Editing a nanobody against ATP synthase subunit delta

The starting design is a nanobody that rests mainly its CDR1 and CDR3 loops against mitochondrial ATP synthase subunit delta from Neurospora crassa. Every structure and binding effect described here is computed, not measured.

Target sequence: AEAVADKIKLSLSLPHQAIYKSQDVVQVNIPAVSGEMGVLANHVPSIEQLKPGLVEVIEESGSNKQYFLSGGFAVVQPGSKLSINAVEGYALEDFSAEAVRAQIAEAQKIVSGGGSQQDIAEAQVELEVLESLQAVLK

Starting nanobody: EVQLVESGGGLVQAGGSLRLSCAASGFMFLLMPKGWYRQAPGKQRVVVASIEPDGSSNYPDSVKGRFTISRDNAKNTVYLQMNSLKPEDTAVYYCAKVTKSPDFDNHWGQGTQVTVSS

Folding the sequences together gives this model.
């Protein structure tokens, strides 16, 4: 059996910082538009668009880290390399479920005709992100 | 992209007041913790006010009762009302998007100078 190469090199970047810099990890779960995906060592090359949701990183220590991303792209490269470039990323502990509910209500008002067409389109994008966030906060 | 732009600094006499403003964009403003920090010459940047997404605020003893953080969610703006100013309040004041996670960095504005004359 060849279970030796069980690590992937993860680079996870936000516009203003890298959270992982080519670091060995065991597995990364991503919220791809094509479907929820687990990426492990020796995964076939692919390019995935991410929808708002959790990226989960299973570290060599066994630690499971969770990051909420508002979107982005993931590129699986030959050589067990994964690059994620997020639109923006957030720690779940920074959020209040009550505040998220309130903001959803405000966005819904705009979607229901509370502004220009530009305002409504922006609110629809915001609402998608907020509803995805609400789903992971419980 | 995250942007934070401070304004409202200036020169004021001891005992006076100033109101700082911070225009924010590029993140979920209403949902993130925010704060005001200051840095006096040769000193480290330290927190002087914080506000949580639920609206609760915190202050160190050095400014408690004199400084008030607030926000206007419709304008994506954070304020710092500074009353009873003292010369030791002289510093560059920074607005920040803050995080409770060690994995993420805070974001800072460019800063606004506050000078309190005796």
């Amino acid at each position: 059996a060849e279970a030796v190469a069980d690590k992937i090199k993860l680079s996870l970047s936000l516009p203003h910082q890298a959270i992982y810099k080519s670091q060995d990890v065991v597995q990364v779960n991503i919220p791809a538009v094509s479907g929820e995906m687990g990426v492990l060592a020796n995964h076939v090359p692919s390019i995935e668009q991410l929808k708002p949701g959790l990226v989960e990183v299973i570290e060599e220590s066994g630690s499971n880290k969770q990051y909420f991303l508002s979107g982005g792209f993931a590129v699986v490269q030959p050589g067990s390399k994964l690059s994620i470039n997020a639109v923006e990323g957030y720690a779940l502990e920074d959020f209040s479920a009550e505040a998220v509910r309130a903001q959803i209500a405000e966005a819904q008002k705009i979607v229901s005709g509370g502004g220009s067409q530009q305002d409504i389109a922006e609110a629809q994008v915001e609402l998608e992100v907020l509803e995805s966030l609400q789903a992971v906060l419980k | 992209e995250v942007q934070l732009v401070e304004s409202g600094g200036g020169l004021v006499q001891a005992g006076g007041s100033l109101r700082l403003s911070c225009a924010a964009s590029g993140f979920m403003f209403l949902l993130m913790p925010k704060g005001w920090y200051r840095q006096a010459p040769g000193k480290q940047r330290v927190v002087v006010a914080s506000i949580e997404p639920d609206g609760s605020s915190n202050y160190p003893d050095s400014v408690k009762g004199r400084f008030t953080i607030s926000r206007d969610n419709a304008k994506n703006t954070v304020y710092l009302q500074m009353n009873s100013l003292k010369p030791e309040d002289t510093a560059v004041y920074y607005c920040a998007k803050v995080t409770k996670s060690p994995d993420f960095d805070n974001h800072w504005g460019q800063g606004t100078q506050v000078t309190v004359s005796s």

Residues are numbered sequentially along each chain, without an antibody scheme. In CDR1, Met28, Leu31 and Met32 cover a hydrophobic patch around target Tyr90 and Phe95. In CDR3, Thr99 and Lys100 hydrogen-bond to target Asp94, Asp103 pairs with target Lys65, and Phe104 lies against target Ile19, Tyr67 and their neighbours. Each trial edits the reference, the best nanobody so far.

Q: What do Phe104Ile and Asp105Glu do in CDR3?

A: The prediction hardly moves, and the reference stays. The smaller Ile104 keeps target Tyr67, Tyr90 and Ala91 but lets go of Leu14, Ile19 and Gly89. Glu105 retains the backbone hydrogen bond to target Gln17. The aromatic ring's wider reach appears dispensable.

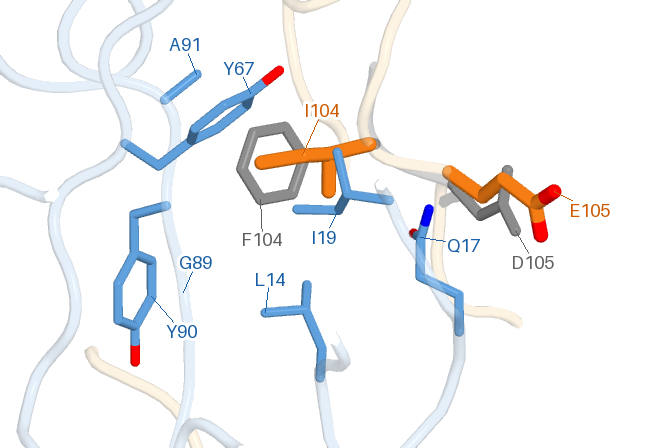
Phe104Ile and Asp105Glu near target Gln17, Tyr67 and Tyr90, with old side chains gray, new ones orange and target residues blue. Only one of the repeated predictions is pictured each time, with dashes for its possible hydrogen bonds; the discussion ignores those that don't recur across predictions.

Q: What about Leu30Pro in CDR1 with Asp105Pro in CDR3?

A: The calculation strongly disfavors them. Leu30 only grazes target Gln103, while Asp105 bonds to target Gln17. The edited binder has no reliable pose to compare. Proline restricts the backbone and could distort either loop.

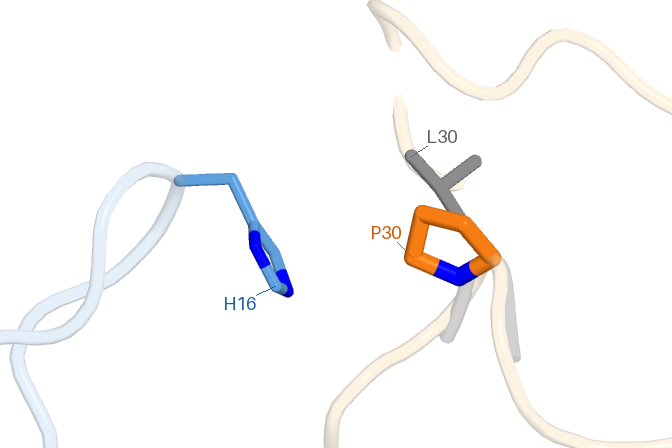
Leu30Pro and target His16, with the old binder overlaid on the new pose.

Q: How do Thr99Ser and Phe104Ile fare in CDR3?

A: They bring a predicted gain and become the reference. Ser99 drops a methyl group but keeps the hydrogen bond to target Asp94, while Ile104 narrows its packing to target Ile19 and Tyr67. Backbone hydrogen bonds appear from binder Glu1 to target Glu88 and binder Ser101 to target Glu93. Smaller side chains may help the loop settle, though neither edit is tested alone.

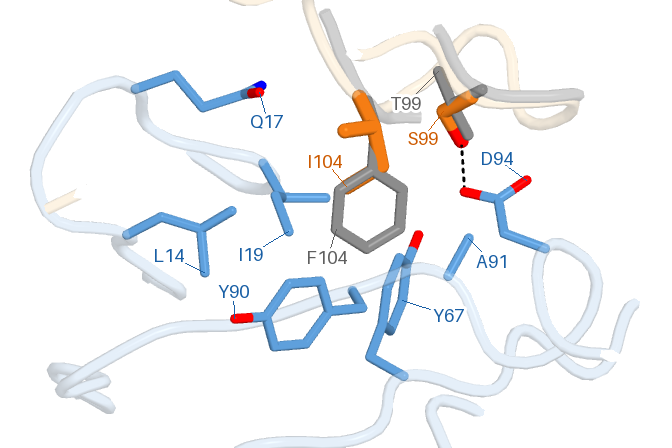
Thr99Ser and Phe104Ile with target Ile19, Tyr67 and Asp94.

Q: What follows from Ser99His and Lys100Asn in the same loop?

A: A large predicted loss. His99 only brushes target Asp94, losing serine's hydrogen bond. Asn100 keeps its backbone bond to that aspartate but gives up lysine's contacts with target Glu93. A bulky ring at 99 or the lost positive charge beside these acids could be responsible.

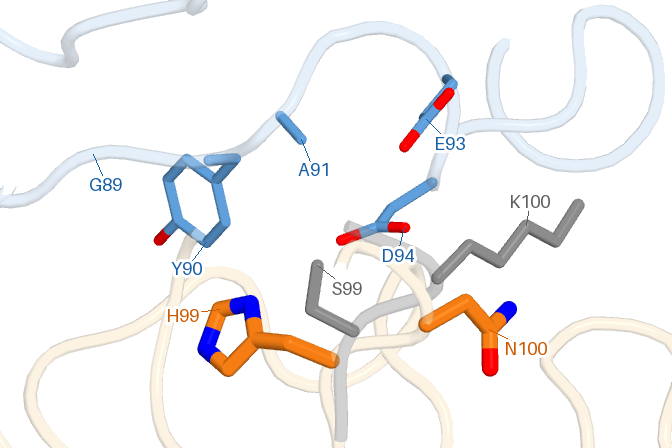
Ser99His and Lys100Asn beside target Tyr90, Glu93 and Asp94.

Q: What happens with Met28Arg and Leu30Gly in CDR1?

A: The pair is slightly favored and joins the reference. Arg28 keeps methionine's contact with target Tyr90, adds a backbone bond to it, and trades target Phe95 for salt bridges to Glu88 and Glu126. Gly30, like leucine, hardly meets the target. Arginine seems suited to this acidic rim, but there may be offsetting costs: binder Phe27 leaves target Glu126 and Val129, and binder Asp54 nears the like-charged target Glu98.

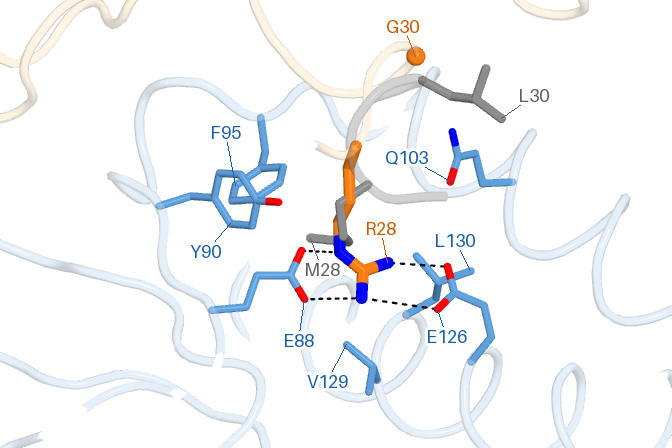
Met28Arg and Leu30Gly with target Glu88, Tyr90, Gln103 and Glu126.

Q: How do Arg28Met and Met32Tyr compare in CDR1?

A: They are disfavored by the calculation. Met28 exchanges both salt bridges and the backbone bond for packing against target Phe95 and Leu133. Tyr32 keeps methionine's partners and adds a hydrogen bond to target Asp94. An extra bond does not guarantee a gain, and either edit could carry the cost.

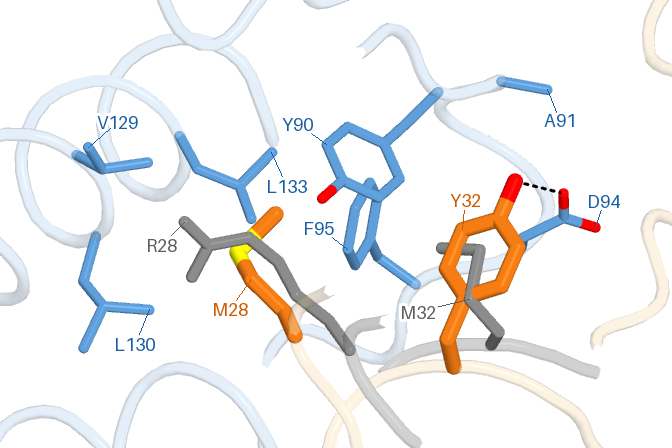
Arg28Met and Met32Tyr near target Tyr90, Asp94, Phe95 and Leu133.

Q: What about Arg28Leu and Asp105Leu, a leucine in each loop?

A: The result is a predicted loss. Leu28 holds the backbone bond to target Tyr90 and reaches Phe95, but cannot form salt bridges. Leu105 meets target Gln17 just as aspartate does. The missing charge pairs may contribute, as may the lost bond between binder Ser101 and target Glu93.

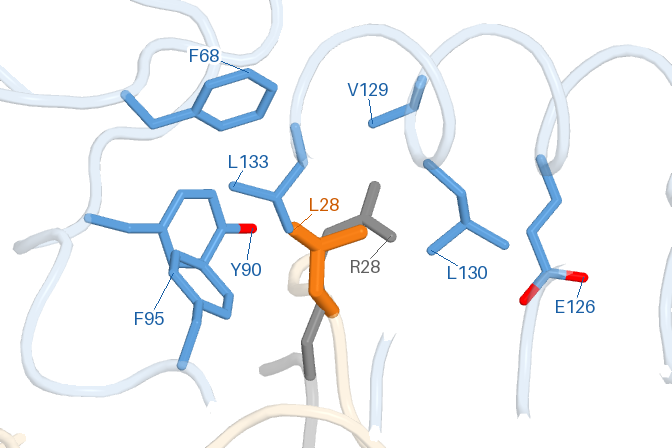
Arg28Leu with target Tyr90, Phe95 and Glu126.

Q: What comes of Arg28Met with Pro33Ala in CDR1?

A: The calculation finds little difference, so the reference stands. Met28 loses the salt bridges but lies against target Phe68, Tyr90 and Phe95 with its backbone bond intact. Ala33 loses proline's contact with target Asp94. Hydrophobic packing can apparently stand in for arginine's charge pairs in this setting.

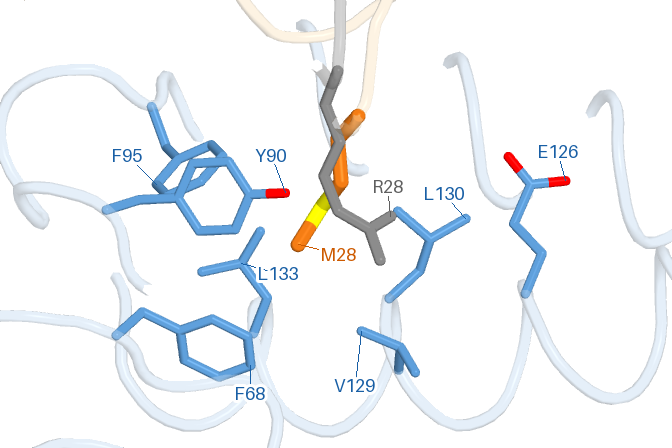
Arg28Met among target Phe68, Tyr90, Phe95 and Glu126.

Q: How do Met32Arg in CDR1 and Ile104His in CDR3 fare?

A: They are heavily disfavored by the calculation. In the reference, Met32 touches target Tyr90, Asp94 and Phe95, and Ile104 touches target Ile19 and Tyr67. Polar replacements may suit these largely hydrophobic sites poorly, but no dependable pose emerges to confirm that.

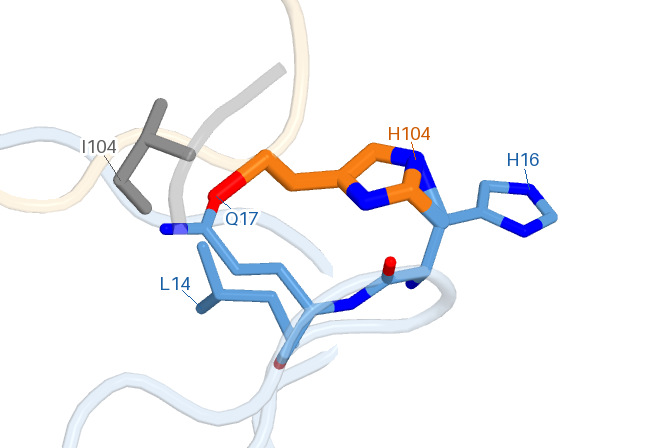
Ile104His with target Leu14, His16 and Gln17, the old binder superimposed on the new pose.

Q: What do Leu31Trp in CDR1 and His107Leu in CDR3 do?

A: They give a large predicted loss. Trp31 keeps target Phe95 and Gln103, leaves Ala99 and Val100, and spreads to Tyr90, Val129 and Leu130, hydrogen-bonding to Gln103 and Glu126. Meanwhile binder Arg28 loses its bridge to target Glu88 and its backbone bond to Tyr90, and binder Leu107 lacks histidine's contact with target His16. The big ring may gain its contacts at a neighbour's expense.

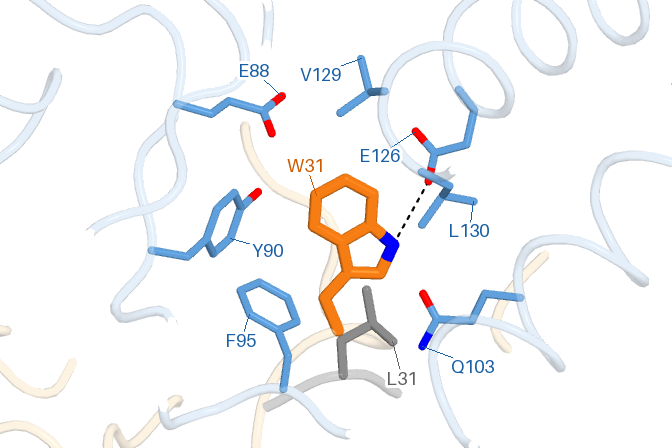
Leu31Trp with target Tyr90, Phe95, Gln103 and Glu126.

Q: What happens with Ser57Ala in CDR2 and Asp105Gly in CDR3?

A: The calculation favors them, making a new reference. Position 57 has no lasting target contact before or after. Gly105 releases target Gln17, and binder Ile104 forms a backbone bond to it instead. Glycine's flexibility may permit this shift, although Ser57Ala could also contribute.

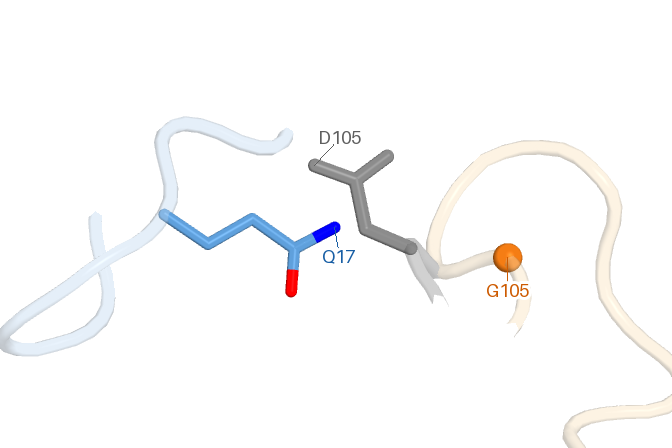
Asp105Gly beside target Gln17.

Q: What about Lys100His and Ser101Val in CDR3?

A: The predicted loss is large. His100 retains the backbone bond to target Asp94 but no longer lies against Glu93. Val101 packs against target Ala91 and Glu93, which serine only skims. Both replacements of Lys100 lose the same contact, hinting that its length and charge matter, though each comes with another edit.

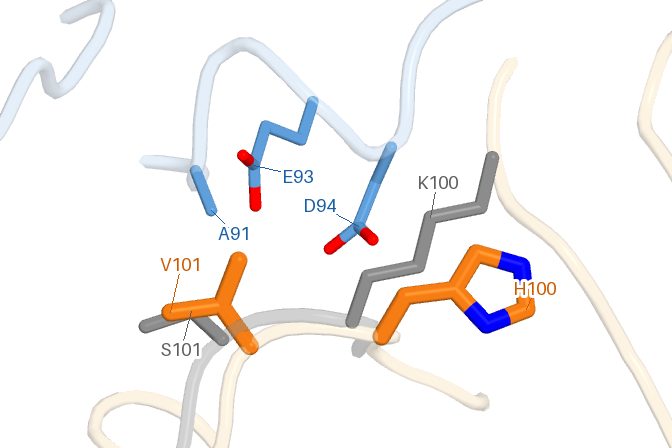
Lys100His and Ser101Val with target Ala91, Glu93 and Asp94.

Q: How do Pro33Ala in CDR1 and Asn58Asp in CDR2 compare?

A: They come out about level in the prediction and are not kept. Ala33 again gives up target Asp94, and position 58 makes no stable contact either way. Proline's contact seems to add little.

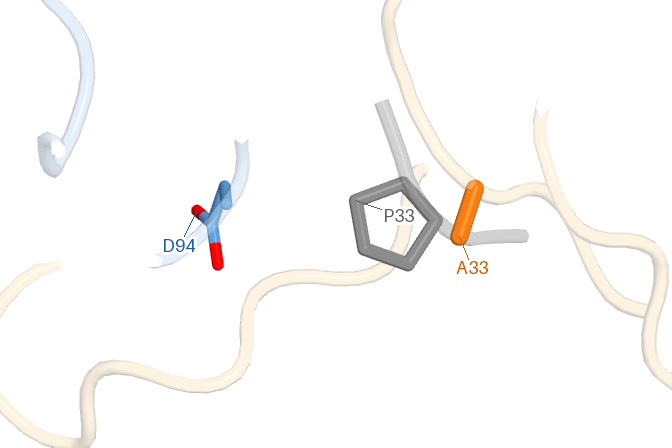
Pro33Ala next to target Asp94.

Q: What follows from Arg28Met in CDR1 and Ser99Gln in CDR3?

A: The calculation sharply disfavors the pair. Met28 swaps salt bridges for hydrophobic packing, while Gln99 loses the hydrogen bond to target Asp94. Binder Met32 and Pro33 leave that aspartate too. Since Arg28Met is tolerated alongside Pro33Ala, the longer side chain at 99 is the likelier cause.

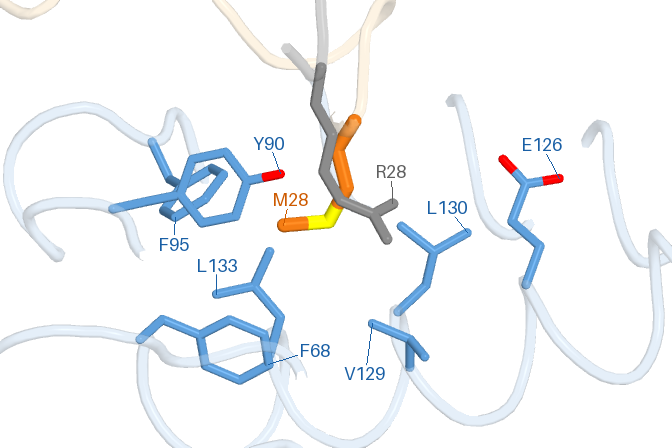
Arg28Met with target Phe68, Tyr90, Phe95 and Leu133.

The best design carries Met28Arg, Leu30Gly, Ser57Ala, Thr99Ser, Phe104Ile and Asp105Gly. It shows a large predicted gain over the start, with a confidently modelled interface.

Final nanobody: EVQLVESGGGLVQAGGSLRLSCAASGFRFGLMPKGWYRQAPGKQRVVVASIEPDGSANYPDSVKGRFTISRDNAKNTVYLQMNSLKPEDTAVYYCAKVSKSPDIGNHWGQGTQVTVSS

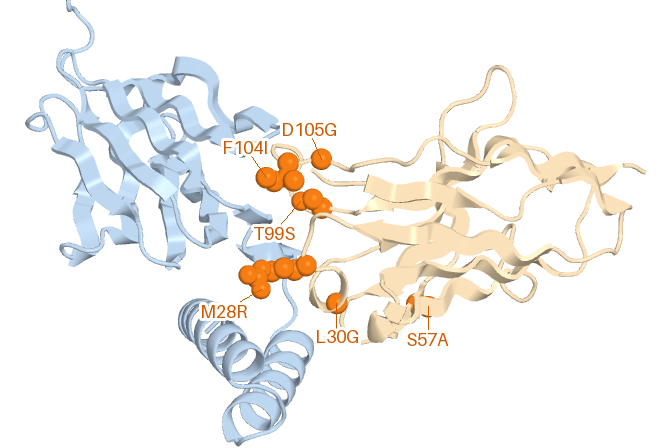
The final complex, with the target pale blue, the binder pale orange and changed side chains as orange spheres.

Against this target, the predictions favor covering two hydrophobic patches while meeting the charges around them. Binder Leu31 and Met32 cover target Phe95, and binder Ile104 covers target Ile19 and Tyr67. Binder Arg28 reaches target Glu88 and Glu126, though methionine can sometimes serve as well. By target Glu93 and Asp94, the preferred binder has a small hydroxyl side chain at 99 and lysine at 100. Binder Asp103, never edited, keeps its bridge to target Lys65, and glycine suffices at 30 and 105.

Because the edits come in pairs, the cautions are inferences. The predictions favor avoiding larger side chains at 99, replacement of Lys100, tryptophan at 31, proline at 30 or 105, and arginine at 32 or histidine at 104.